A minibinder against an archaeal dephospho-CoA kinase

The binder covers a surface of helices, strands and loops on dephospho-CoA kinase from unclassified Candidatus Micrarchaeota, where nonpolar side chains lie among arginines and lysines. All structures and binding outcomes here are computed rather than measured.

Target sequence: MIYGLTGLLGAGKGEVARILVQSARCRVFLMSDELRALMCKRGLKITRVSLQDFATESRRTKGDGFIAESLAKKIGAANARCAVVDGIRNPAEVRVFRRAFGNNFKLVGVVAPLKVRFARARKRGREAEAKTLAAFRESDRREAKSEGFGIAACVKLADATVRNGASLRLLRARVRSILEQDRVLGD

Starting binder, 66 residues: MRRRRRRTRRDDEREEALIARLDELFDQYVRRGGRNLSELYAEYQYADDEEDYRRLIRRLRRLIRR

Modelled complex:
């Protein structure tokens, strides 16, 4: 089974991935790692700017699903019993994984209320949008209008949705319930 | 204040209780095969104060009663 994770900034996708690893020994695949691997194959230096430029150019010239197509080949070759794909950002990528894996792919939406998401994102301190509540709300408004990365559209496409507005205990129970239904739950 | 509302410990406890109640109602509605989950999850994600949580709780209670 292959679980794609999507969710707005601060929703808790990283925690869901950790639970999947702990509960079912899922192997994690990052879209950002695939982007870096593609650049390394081409001999390109990796900086924050060059990553952004390469991603933008690849989407423009080869389509929004290009990086997902490359990663899907690696996932298929790994033949893992459980895989997690983190960093799905647009519906074209979802369509790639659904085409490649059919019923063996499940898109999981991770959702939490805005202030809960803001508090989590601010604690990590990695995003400019997480520095103030005003900036965070503006980022959410752009995403709600489908002007951002298309994450809101991906959440609408989810095959399963986990709420992460309360406790880690409830999140763990909800994620384990998905694994149990899919018969992937392990030690 | 009139500094715009300082958050108190009681305010935080009330919001946590509302979110917990909302999660219970969501679980009930989902178990029944409730419809329009995309709209409900969108409202949930953008909820950011007690009034938002209470409005969604009222909406879910009505949907569950049907």

Each candidate is compared with the parent sequence, the best design so far. Edited residues belong to the binder, and their contact partners to the target.

The first candidate, Phe26Leu+Tyr41Ala, replaces two rings that rest on target Arg163, with Tyr41 also touching Thr161. Once these edits are made, the binder is predicted to bind more loosely. Leu26 still meets Arg163, whereas Ala41 reaches only Val111 and Thr161, suggesting that the arginine is less well covered.

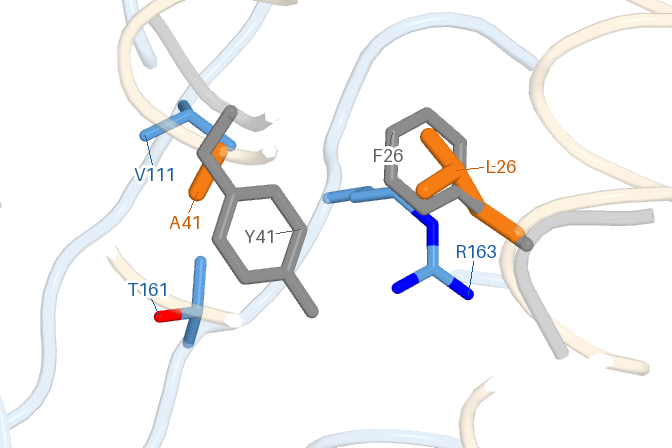
Phe26Leu+Tyr41Ala, with old side chains gray, new ones orange, and target Val111, Thr161 and Arg163 blue. These views use one predicted model apiece and draw its polar contacts as dashes; only those that persist from model to model count as bonds in the text.

Leu22Ala+Tyr46Met changes a first-helix leucine without steady target contact and a second-helix tyrosine lying against target Leu8, Asp140 and Ala144. The pair seems to diminish predicted affinity. Met46 only grazes the surface, so lost ring packing is a plausible cause.

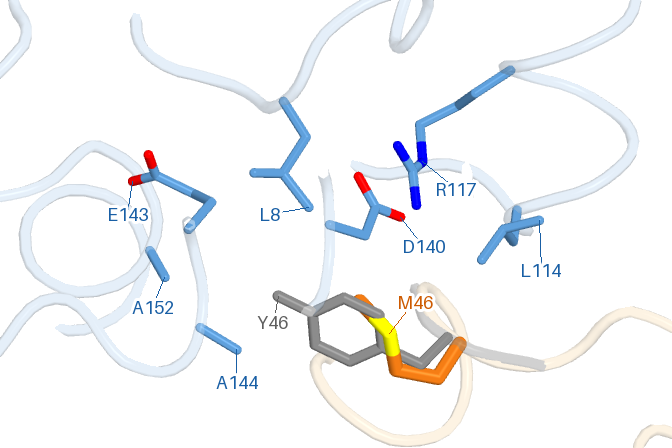
Tyr46Met with target Leu8, Asp140 and Ala144.

In Ile19Trp+Asp48Thr, the original isoleucine touches Gly165, while the loop aspartate contacts Leu114 and Lys115 and forms a salt bridge with Arg137. There is reason to expect that these edits make binding much weaker. Trp19 finds no steady partner, Thr48 keeps only Leu114, and binder Ala47 and Tyr53 lose their contacts. Removing the charge may unsettle the loop.

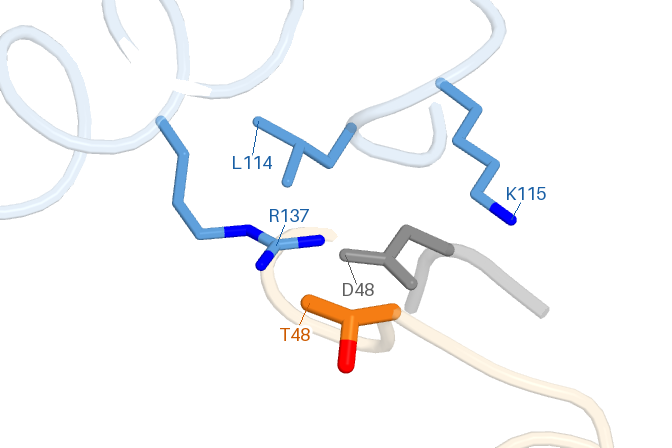
Asp48Thr with target Leu114, Lys115 and Arg137.

Tyr41Leu+Tyr46Leu replaces the tyrosines facing Arg163 and Asp140, respectively, and is expected to weaken binding greatly. Leu41 keeps the same partners, but Leu46 merely brushes Leu114, probably lacking the ring's reach.

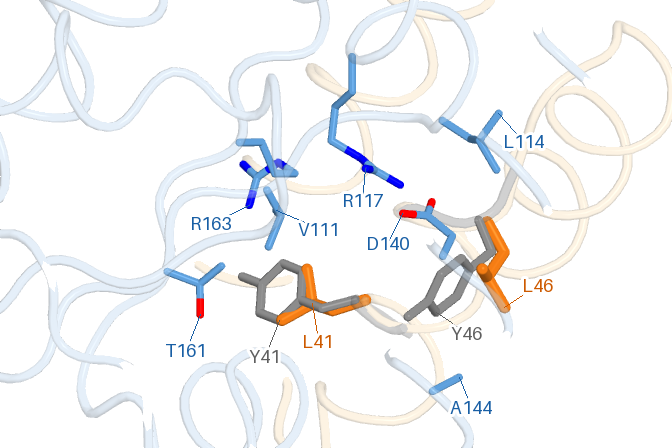
Tyr41Leu+Tyr46Leu with target Leu114, Asp140, Thr161 and Arg163.

Tyr41Met+Asp48Glu alters the ring on Arg163 and the acid paired with Arg137. Carrying both edits, the binder is predicted to attach less firmly. Those contacts persist, but Glu48 loses Lys115, and binder Asp23 loses its salt bridge to Arg163. Preserving hydrophobicity and charge is apparently not enough.

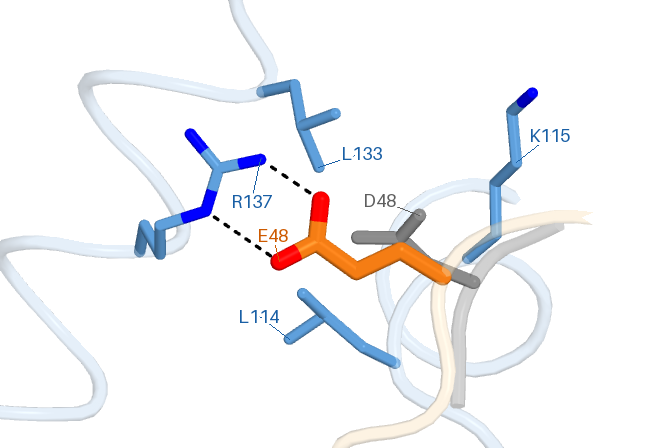
Asp48Glu with target Leu114, Lys115 and Arg137.

Tyr41Glu+Tyr44Trp changes two rings touching Arg163, of which Tyr44 also covers Val111 through Pro113 and hydrogen-bonds to the Gly165 backbone. Swap them in and the design ends up a much weaker binder in the prediction. Glu41 forms a salt bridge with Arg163, while Trp44 loses the hydrogen bond. The new charge pair may be a poor substitute for tyrosine packing.

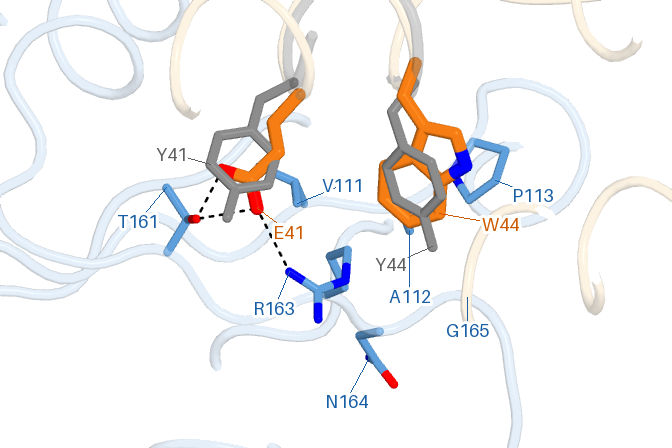
Tyr41Glu+Tyr44Trp with target Pro113, Thr161, Arg163 and Gly165.

Ile19Arg+Asp23Glu replaces the isoleucine on Gly165 and an aspartate bridging Arg163 and Arg174. With this variant in place, modelled binding is far looser. The binder cannot be placed reliably, so contacts offer no explanation.

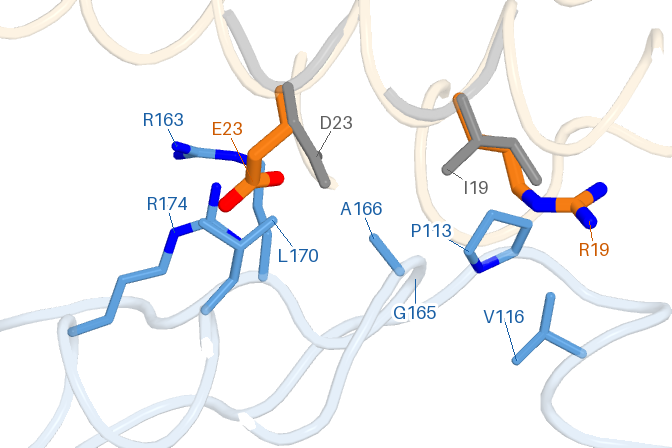
Ile19Arg+Asp23Glu laid onto the parent's pose, with target Arg163, Gly165 and Arg174.

Ser38Asn+Gln45Met edits the second helix, where the serine skims Lys156 and the glutamine lies against target Leu8 and Val111. The pair seems to enhance predicted affinity and is carried forward. Asn38 hydrogen-bonds to the backbones of Lys156 and Ala158, and Met45 adds Ile151, Ala152 and Val155. Methionine plausibly suits this nonpolar patch better than an amide, though either edit could outweigh the contacts lost at Gly165.

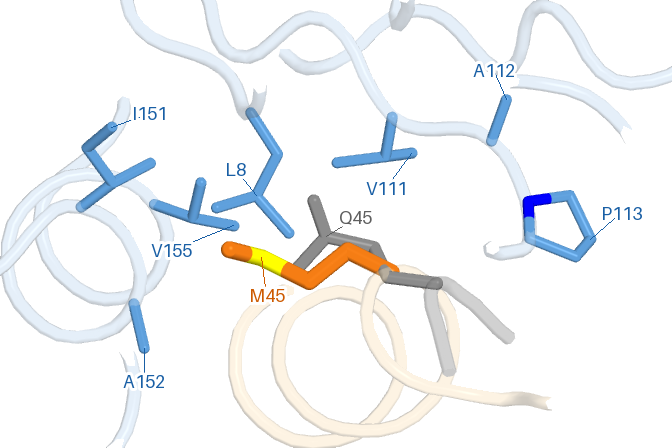
Gln45Met with target Leu8, Val111, Ile151, Ala152 and Val155.

Arg7Asp+Ala42Val changes an arginine with no steady partner and an alanine touching Lys156. There is reason to expect stronger binding, and this candidate becomes the parent sequence. Val42 additionally reaches Ala152 and Val155, probably extending the packing beside binder Met45. Asp7 makes no lasting contact, but could reduce repulsion from this basic surface.

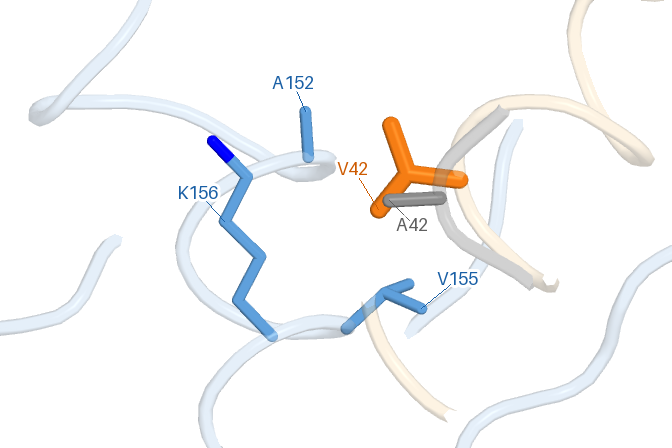
Ala42Val with target Ala152, Val155 and Lys156.

Arg4Asp+Tyr41Asn replaces an arginine outside the interface and the tyrosine that now covers Val111, Thr161 and Arg163. It is expected to weaken binding. Asn41 hydrogen-bonds to Thr161 and Arg163 but rests only against Thr161, suggesting that polar bonds cannot replace the ring's broad face.

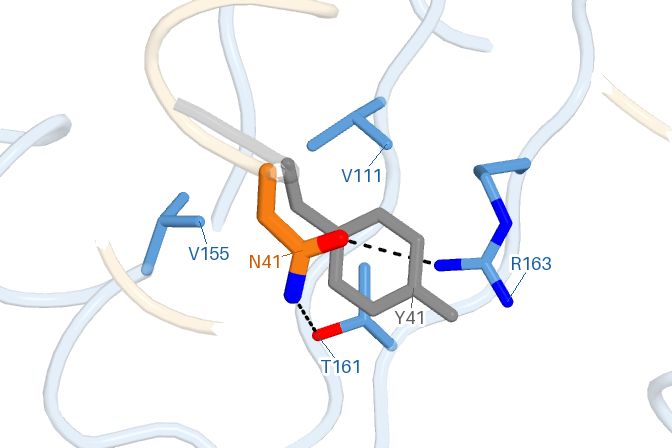
Tyr41Asn with target Val111, Thr161 and Arg163.

Asn38Glu+Glu39Val changes two residues touching Lys156, including the asparagine bonded to the target backbone. Carrying these edits, the binder is predicted to attach about as firmly, and the parent sequence stays. Glu38 keeps Lys156 without the hydrogen bonds, and Val39 has no steady contact. Those bonds may be dispensable, or offset by an acid near the lysine.

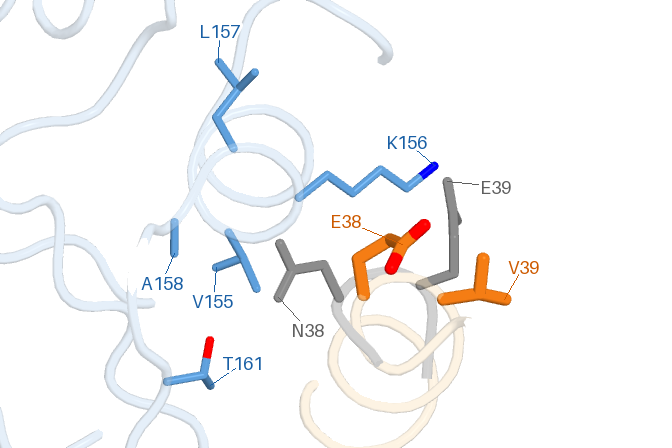
Asn38Glu+Glu39Val with target Lys156 and Ala158.

Asn38Phe+Tyr41Val removes the same backbone-bonding asparagine along with the ring on Arg163. Swapping these in yields a much weaker predicted binder. Phe38 touches only Lys156, Val41 only Thr161, and binder Asp23 loses both salt bridges. Disruption around the target arginines is a likely contributor.

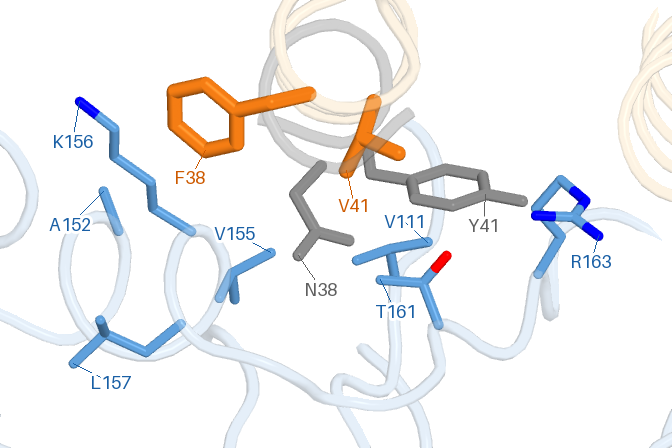
Asn38Phe+Tyr41Val with target Lys156, Thr161 and Arg163.

Phe26Tyr+Met45Ile alters the first-helix ring on Arg163 and the methionine in the nonpolar patch. Once both are introduced, computed binding is far looser. Tyr26 keeps Arg163, but neither Ile45 nor binder Val42 reaches Ala152. The branched isoleucine may fit poorly, although the added hydroxyl could also matter.

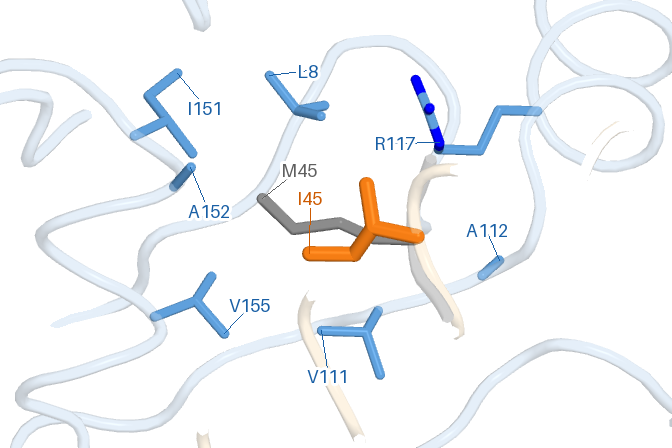
Met45Ile with target Leu8, Val111, Ala152 and Val155.

Tyr44Val+Ala47Val replaces the tyrosine spanning Val111 through Pro113 and Arg163, and a loop alanine bonded backbone to backbone with Leu114. It seems to leave predicted affinity roughly intact and is not retained. Val44 gives up Arg163, while Val47 keeps the bond and adds Pro113, perhaps in compensation.

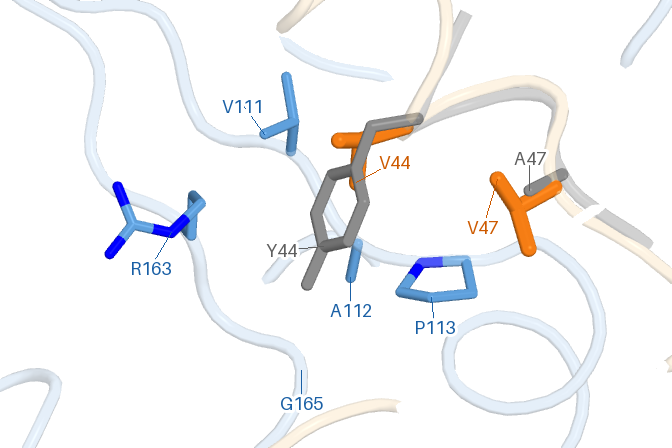
Tyr44Val+Ala47Val with target Val111, Pro113 and Arg163.

Tyr41Asn+Asp48Glu changes the ring on Arg163 and the loop acid on Arg137. There is reason to expect weaker binding. Glu48 keeps its salt bridge and Asn41 forms hydrogen bonds, but binder Asp23 and Asp27 both lose their bridges to Arg163. The tyrosine may help position that arginine.

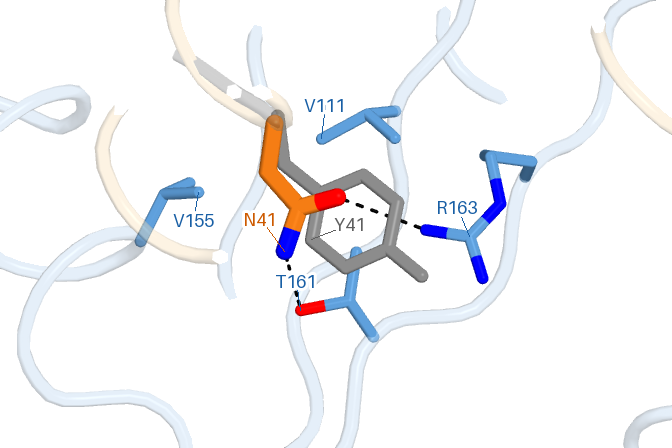
Tyr41Asn with target Val111, Thr161 and Arg163.

Glu15Asp+Glu39Asp shortens two acids, one paired with Lys115 and one resting on Lys156. It is expected to leave binding about as is, so the parent sequence stands. Asp15 preserves the salt bridge and Asp39 only skims Lys156, suggesting that length matters little here.

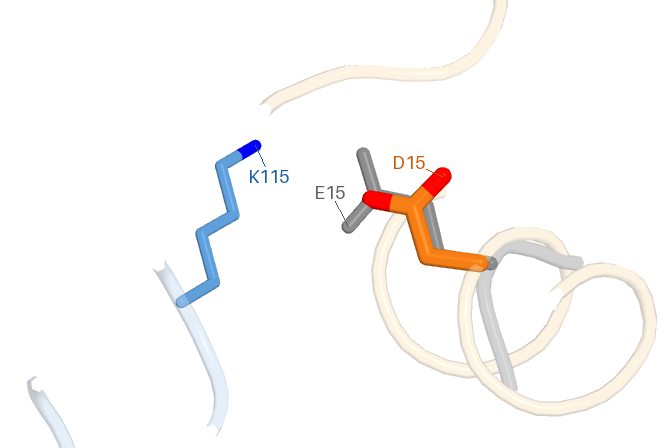
Glu15Asp with target Lys115.

Phe26Glu+Met45Phe replaces a ring on Arg163 and the methionine touching target Leu8, Val111, Ala152 and Val155. Carrying this pair, the binder is predicted to attach much less firmly. Glu26 gains a salt bridge to Arg163 as binder Tyr41 loses its hydrogen bond there, and Phe45 trades Ala152 for target Gly7. Either lost aromatic cover or a rigid ring in the patch could be responsible.

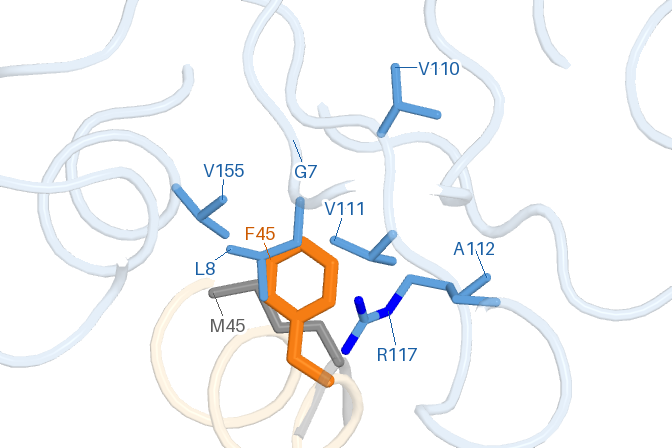
Met45Phe with target Gly7, Leu8, Val111 and Val155.

Phe26Met+Tyr46Met exchanges the ring on Arg163 and the one on target Leu8, Asp140 and Ala144. Swap in both methionines and the design ends up a weaker predicted binder. Met26 retains Arg163, but Met46 holds only Ala144, again pointing to lost ring packing.

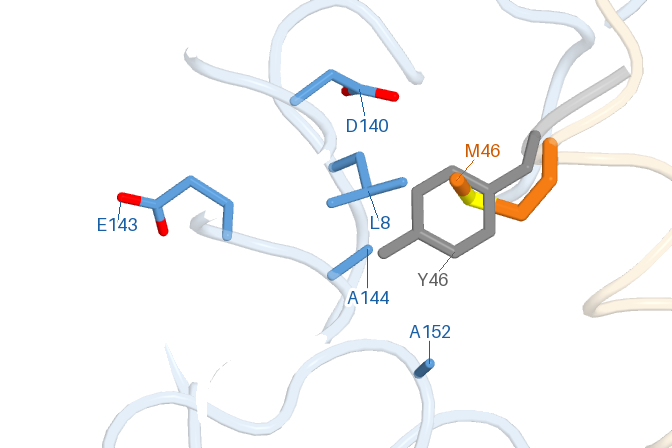
Tyr46Met with target Leu8, Asp140 and Ala144.

The best design overall carries Arg7Asp+Ser38Asn+Ala42Val+Gln45Met. It has a confidently modelled interface and is predicted to bind far better than the starting binder.

Final sequence: MRRRRRDTRRDDEREEALIARLDELFDQYVRRGGRNLNELYVEYMYADDEEDYRRLIRRLRRLIRR

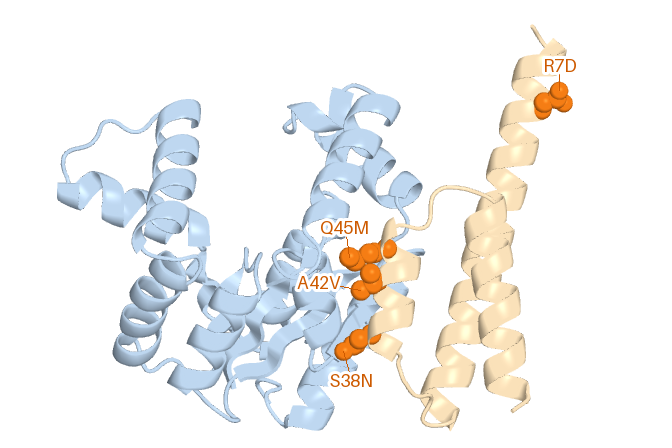
The final complex, with the target pale blue, the binder pale orange and side chains that differ from the start as orange spheres.

The predictions favor a binder whose second helix supplies most of the packing: flexible, nonpolar Met45 and compact Val42 against target Ala152 and Val155, Tyr41 over target Thr161 and Arg163, and Tyr46 against target Leu8, Asp140 and Ala144. They also favor keeping binder Phe26 on Arg163, with short acids facing the target arginines: Asp23 and Asp27 toward Arg163 and Arg174, and Asp48 toward Arg137. Binder positions 15, 38, 39, 44 and 47 tolerate some change. Because all edits come in pairs, these individual preferences are inferences. The predictions argue against replacing Tyr41 or Tyr46, placing isoleucine or phenylalanine at position 45, and trading aromatic cover of target Arg163 for another salt bridge.